Client: The target is the DUF6572 domain-containing protein from Pasteurella atlantica: MNKNNIVIDFIATNAKTKRTILVILYDLEFDGKNEYLIFLQDKLNSYLHIIETKEIQKYYENTKNNRGYEIRIVFKYMPNEECIKFLDLVKDFLKNEDIEFSYEVFS

The starting nanobody, numbered sequentially along its chain, is: EVQLVESGGGQVETGGSLRLSCQASGSISSINAMAWFRQRPGKEREFVATIDYGVGSTTYGSSVKGRFTISRDNAKSTVYLQMNSLKPEDTAVYYCYALGYGSSSWGQGTQVTVSS

Folding the sequences together gives this model.
Amino acid sequence: MNKNNIVIDFIATNAKTKRTILVILYDLEFDGKNEYLIFLQDKLNSYLHIIETKEIQKYYENTKNNRGYEIRIVFKYMPNEECIKFLDLVKDFLKNEDIEFSYEVFS
Amino acid sequence: EVQLVESGGGQVETGGSLRLSCQASGSISSINAMAWFRQRPGKEREFVATIDYGVGSTTYGSSVKGRFTISRDNAKSTVYLQMNSLKPEDTAVYYCYALGYGSSSWGQGTQVTVSS
Repeated sequence: MNKNNIVIDFIATNAKTKRTILVILYDLEFDGKNEYLIFLQDKLNSYLHIIETKEIQKYYENTKNNRGYEIRIVFKYMPNEECIKFLDLVKDFLKNEDIEFSYEVFS
Repeated sequence: EVQLVESGGGQVETGGSLRLSCQASGSISSINAMAWFRQRPGKEREFVATIDYGVGSTTYGSSVKGRFTISRDNAKSTVYLQMNSLKPEDTAVYYCYALGYGSSSWGQGTQVTVSS
């Protein structure tokens, strides 16, 4: 992970596929406010921006030889139905961009 | 599924050292990377260190670089965090984290307290 100048929570290399894994650690619990999805969307957009501009190479040198990217969201709390619908749309969009996308809830 | 058990936490004076251990069990062949995170009182969880299983590289948070060392013992399925030159600001619950090929796992955490 590179904390110096970019808000990336965690980054690693997938040993089997050689894709760079960008992880969002999402600790917010839904509180009934729209800001929950806005903050998540902002984090996703910021990750996509550093991928598109190749700024990620400044912070994780192993991306030079990567075979592509994955974005994973690790939720502390189960996302609500609205968030799940949003994530499904994100997955479909990223599939067309050759970016693997998944999410999980840790226990 | 991977299960993680941390140990080695405790109380130590400023300038002291501790070594944390994280033993992985279960589907350990699915692990991409192991990492340590910490949560200081009143703060959000923050990254401390990681070791990639694929390329073998290590990365450290800026506040611990030069003082902490992450290492791995494959034979024991264990990752260590050697913490030297400890400061009161290092007081936190330290969590082990395993990033897998389709899932991830967290340990339950171990408390580190650094007294003045």

Consultant: However plausible they look, all the structures and binding effects here are computed, not measured.

Client: True or false: N32→W in the binder's CDR1 would boost affinity.

Consultant: False; predicted affinity drops sharply. N32 rests against the target's N14 and hydrogen-bonds to the backbone of its A15. With tryptophan, no reliable binding pose emerges, perhaps because the ring is too bulky for this spot.

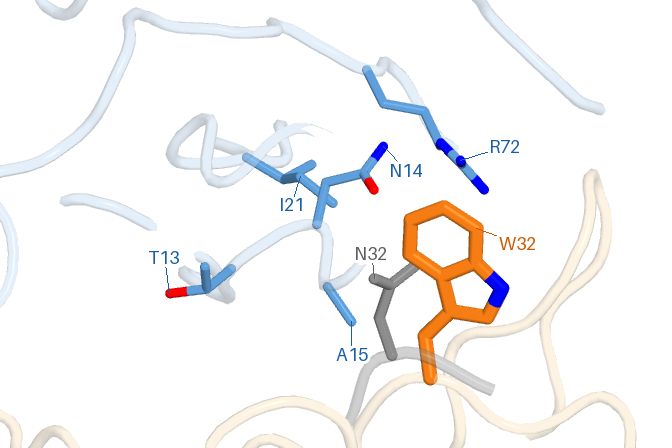
N32→W near the target's N14 and A15, with the old side chain gray, the new one orange and target residues blue. Dashes in these pictures mark polar contacts in a single prediction; a bond that most other predictions lack is treated as absent in the text.

Client: Would you expect A33→F with Y97→W to loosen the binder's hold?

Consultant: Yes, the modelled hold loosens. A33 in CDR1 only grazes the target's F10 and A12, while Y97 in CDR3 lies against F10. The pose becomes uncertain. Both swaps add bulk and may crowd F10, but neither can be blamed individually.

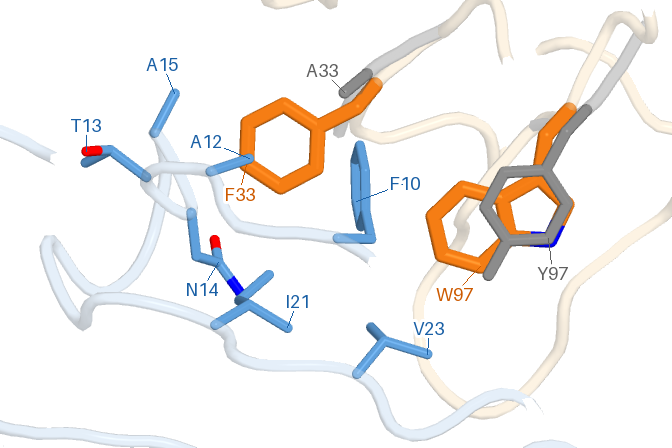
A33→F and Y97→W with the target's F10 and A12.

Client: Identify the impact of S104→D, in CDR3, on binding strength.

Consultant: Predicted strength decreases. The binder's S104 hydrogen-bonds to the target's E104 through both backbone and side chain. Aspartate gives no dependable pose, plausibly because it trades a hydrogen-bond donor for a negative charge beside another.

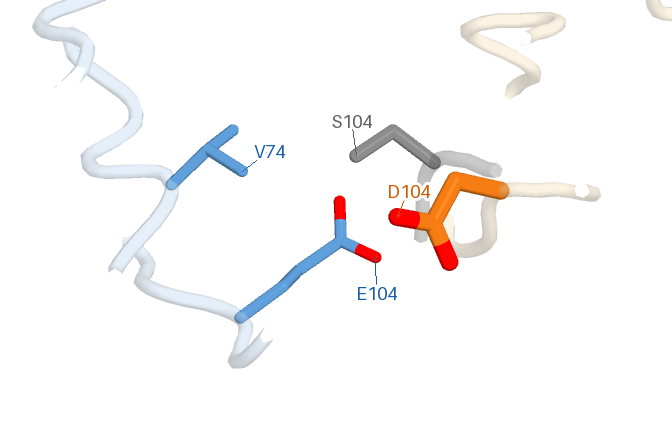
S104→D with the target's V74 and E104.

Client: I'm worried Y101→T might wreck binding. Should I be?

Consultant: No, it is predicted to enhance it. In CDR3, Y101 leans on the target's N14 and K16, whereas threonine makes a backbone hydrogen bond to its R72. The binder's A33 also settles against F10, though its S57 loses a hydrogen bond to the target's N62. A smaller residue may let the loop sit better. This becomes the baseline.

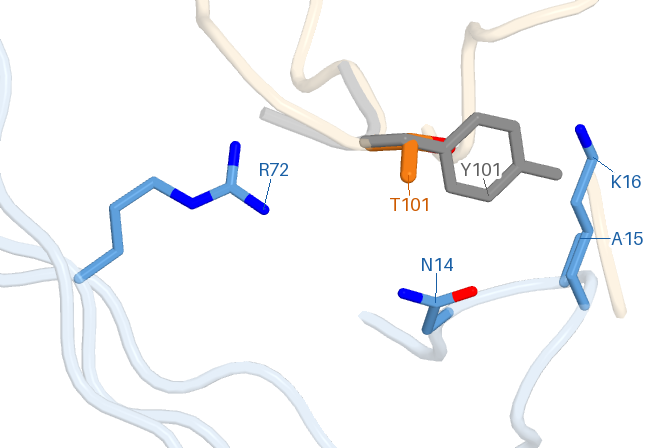
Y101→T with the target's N14, K16 and R72.

Client: Would you expect L99→W to help the binder engage?

Consultant: No, it should hinder engagement badly, according to the prediction. L99 in CDR3 nestles among the target's F10, I21, V23 and R72. Leucine suits that largely hydrophobic patch, and tryptophan, which yields no credible pose, probably overfills it.

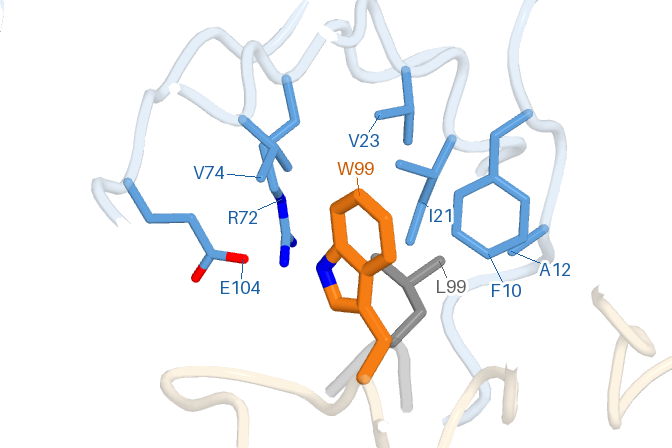
L99→W among the target's F10, I21, V23 and R72.

Client: True or false: S104→Y would boost affinity.

Consultant: False; computed affinity falls a long way. The binder cannot be placed with confidence. Tyrosine keeps a hydroxyl, but on a long ring that probably cannot reproduce serine's close hydrogen bonding to the target's E104.

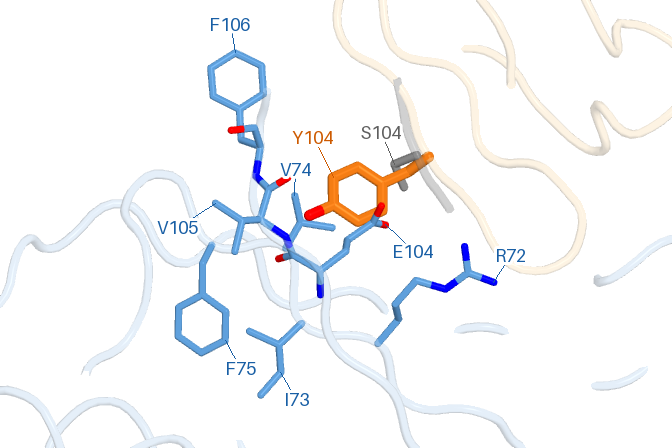
S104→Y laid onto the earlier design's pose, near the target's V74, E104 and F106.

Client: Would you expect D52→Y with L99→V to loosen the hold?

Consultant: Yes, the predicted hold is far looser, with no settled pose. In the baseline, D52 in CDR2 hydrogen-bonds to the target's Y60 and the backbone of T13. Tyrosine may disrupt those bonds, and valine may underfill the patch around the target's F10, I21 and V23. This step cannot separate the two.

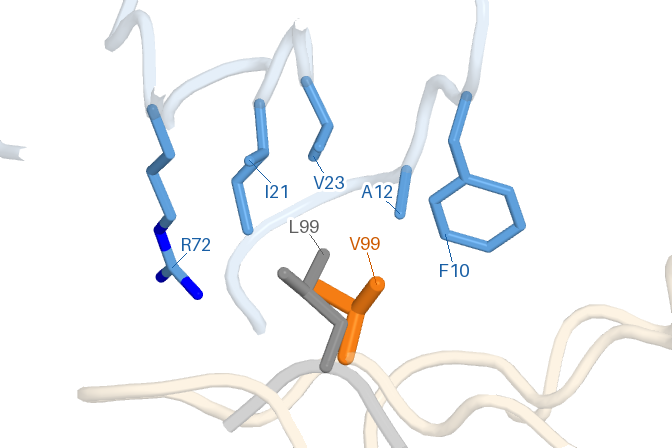
L99→V with the target's F10, I21 and V23.

Client: Identify the impact of S104→L.

Consultant: Modelled binding strength decreases steeply, and the pose is unresolved. Leucine has no hydroxyl to offer the target's E104, and probably brings unwanted hydrophobic bulk up to that charged group.

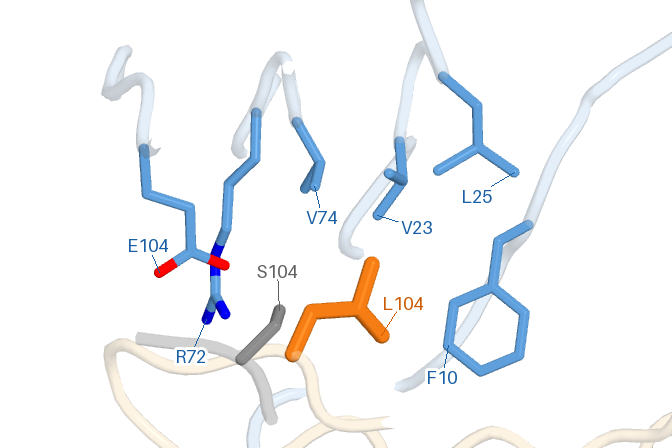
S104→L with the target's R72, V74 and E104.

Client: I'm worried about N32→G. Should I be?

Consultant: Yes, binding is predicted to worsen greatly, with no trustworthy pose. Glycine removes the side chain that meets the target's N14 and A15, and may make CDR1 floppier. With tryptophan also faring poorly, the position seems to need a modest polar group.

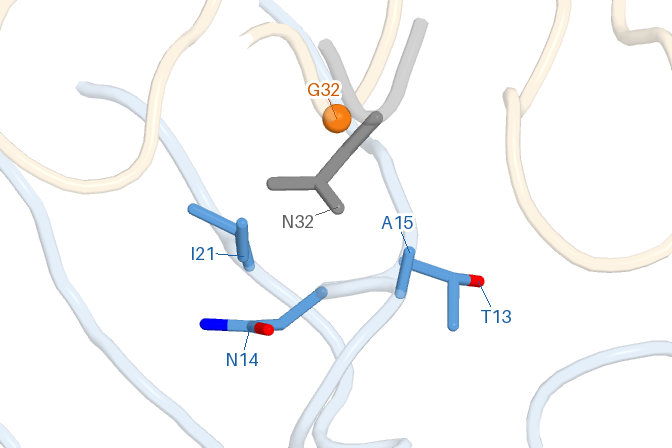
N32→G with the target's N14 and A15.

Client: Would you expect S104→P to help engagement?

Consultant: No, modelled engagement is much poorer, and no clear pose forms. Proline lacks both a hydroxyl and a backbone NH, so it likely forfeits serine's bonds to the target's E104 while constraining the loop.

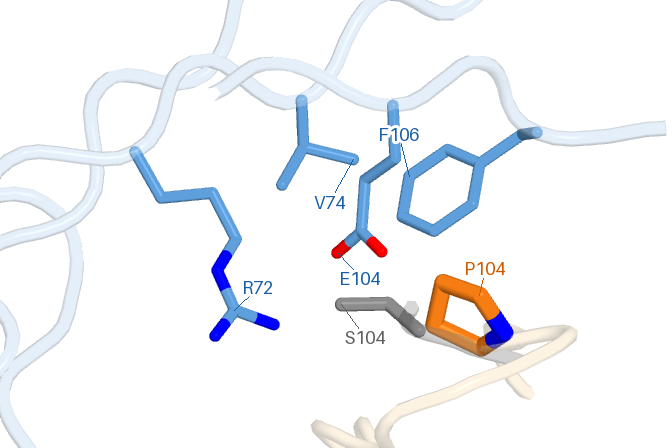
S104→P with the target's V74, E104 and F106.

Client: True or false: D52→I would boost affinity.

Consultant: False; expected affinity goes down sharply, and the placement is unreliable. Isoleucine is fairly close to aspartate in size, but its side chain cannot hydrogen-bond to the target's T13 backbone or Y60, which may explain the loss.

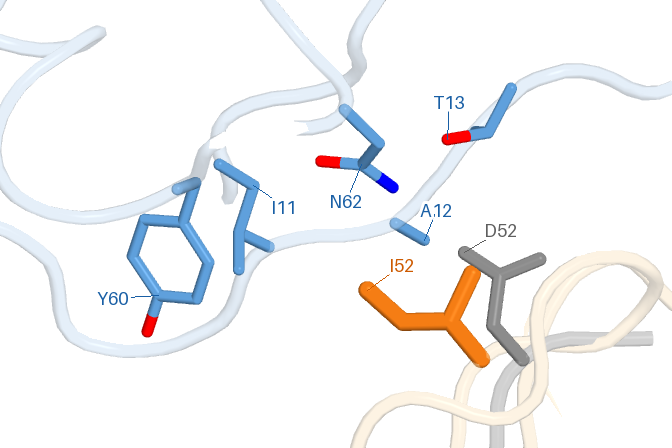
D52→I with the target's T13 and Y60.

Client: Would you expect D52→Y alone to loosen the hold?

Consultant: Yes, it loosens greatly in the prediction, again without a convincing pose. The ring presumably cannot take over aspartate's short-range bonds to the target's T13 and Y60. This swap alone is enough for a large loss, so the effect of L99→V remains unknown.

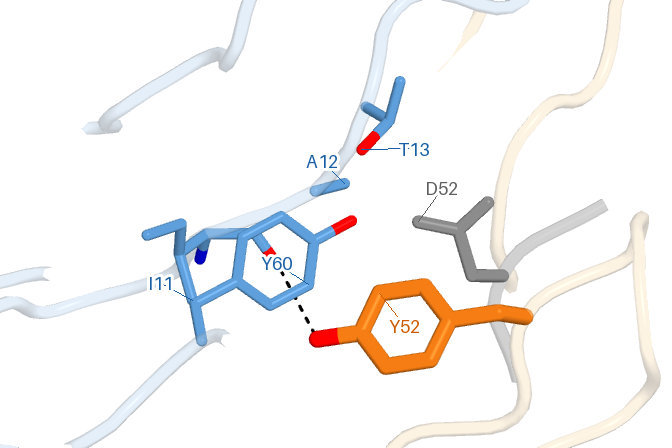
D52→Y with the target's A12, T13 and Y60.

Client: Identify the impact of G54→V together with T101→V.

Consultant: Predicted binding strength increases. G54 in CDR2 only brushes the target's A15, whereas valine sits against both T13 and A15. V101 gives up threonine's backbone bond to the target's R72 and now just skims it.

Elsewhere, the binder's D52 gains another hydrogen bond to T13 but loses the one to Y60. Its V55 meets T13, its S57 regains the bond to N62, and its N32 slips off N14. Closer CDR2 packing is a plausible cause, though neither swap is isolated. Both enter the baseline.

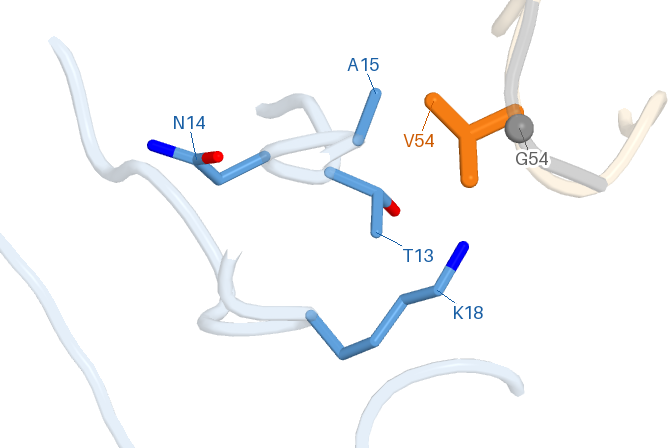
G54→V with the target's T13 and A15.

Client: I'm worried S104→T might wreck binding. Should I be?

Consultant: Yes, binding is predicted to worsen considerably. Threonine keeps both hydrogen bonds to the target's E104 and adds some packing against it, while the binder's V55 loses touch with T13. These contacts don't explain so large a drop.

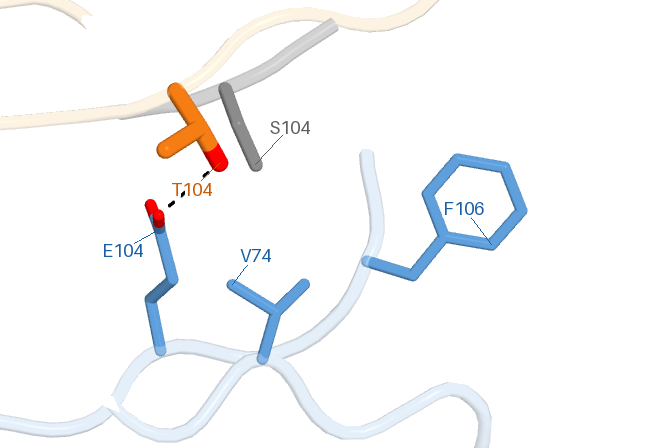
S104→T with the target's V74, E104 and F106.

Client: Would you expect S103→G to help engagement?

Consultant: No, modelled engagement is about the same. Serine and glycine alike make only glancing contact with the target's R72 and E104, so this CDR3 side chain seems to contribute little. The binder's S104 picks up contact with the target's V74, without evident benefit. The baseline keeps S103.

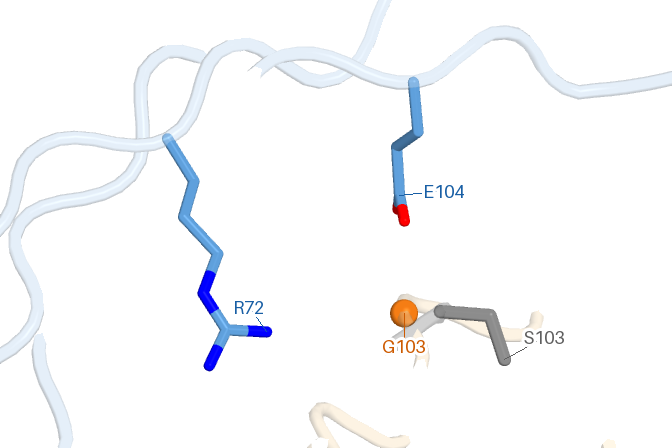
S103→G with the target's R72 and E104.

Client: True or false: D52→N would boost affinity.

Consultant: False; predicted affinity goes down. D52 now hydrogen-bonds to both the backbone and side chain of the target's T13, and asparagine keeps only the side-chain bond. Aspartate's two accepting oxygens seem to matter, which also fits the larger losses with isoleucine and tyrosine.

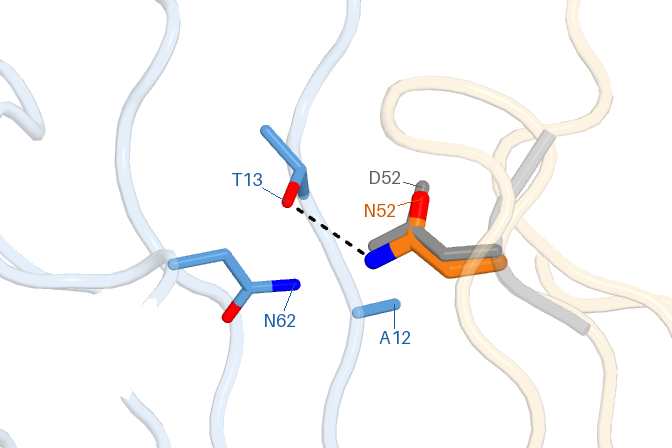
D52→N with the target's A12, T13 and N62.

Client: Would you expect N32→S to loosen the hold?

Consultant: No, the computed hold tightens. In this baseline, N32 hydrogen-bonds to the backbone of the target's T13. Serine instead lies against N14 and bonds to the A15 backbone, restoring the starting arrangement. The binder's V101 gains a backbone bond to N14 and contact with K16, although its V55 leaves T13. Serine may fit because it is compact yet polar, unlike tryptophan or glycine. The swap is kept.

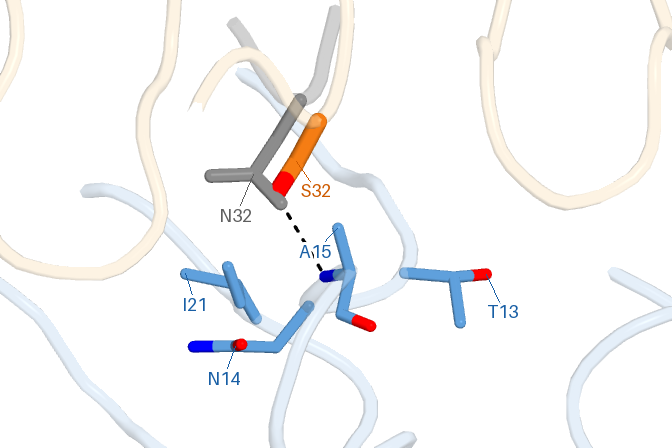
N32→S with the target's T13, N14 and A15.

Client: Which design comes out best overall?

Consultant: The one carrying N32→S, G54→V and Y101→V, the last by way of threonine. It is predicted to bind far better than the start, though confidence in its interface is only moderate. Its sequence is: EVQLVESGGGQVETGGSLRLSCQASGSISSISAMAWFRQRPGKEREFVATIDYVVGSTTYGSSVKGRFTISRDNAKSTVYLQMNSLKPEDTAVYYCYALGVGSSSWGQGTQVTVSS

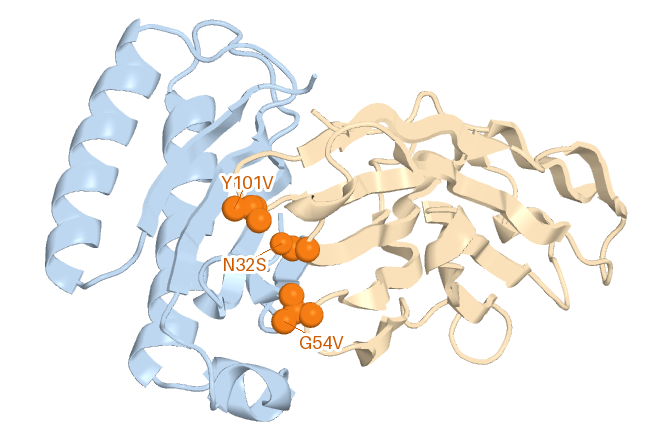
The whole final complex, with the target pale blue, the binder pale orange and side chains that differ from the start as orange spheres.

Client: What does this target want from a binder?

Consultant: The predictions favor a snug hydrophobic cover for the target's F10, supplied by the binder's A33, A35, F37, F47, T50, Y97 and L99. L99 also reaches I21 and V23, while the binder's W106 covers the target's L25 and F106. Most of these positions are never varied, so their roles rest on modelled contacts alone.

Around that core, the predictions favor short polar side chains on the binder: serine at 32 for the target's N14 and A15, aspartate at 52 for T13, and serine at 104 for E104. Every replacement tried at 52 or 104 is predicted to weaken binding, even the closely related asparagine and threonine. Valines at 54 and 101 are favored as a pair, the first against T13 and A15, the second against K16, with its backbone bonding to N14 and R72.

The predictions argue against tryptophan at 32 or 99, glycine at 32, and enlarging 33 and 97 together. Position 103 tolerates glycine without gain. One possible weak point remains untested: the binder's R45, which starts in a salt bridge with the target's D27, ends up near the like-charged K76.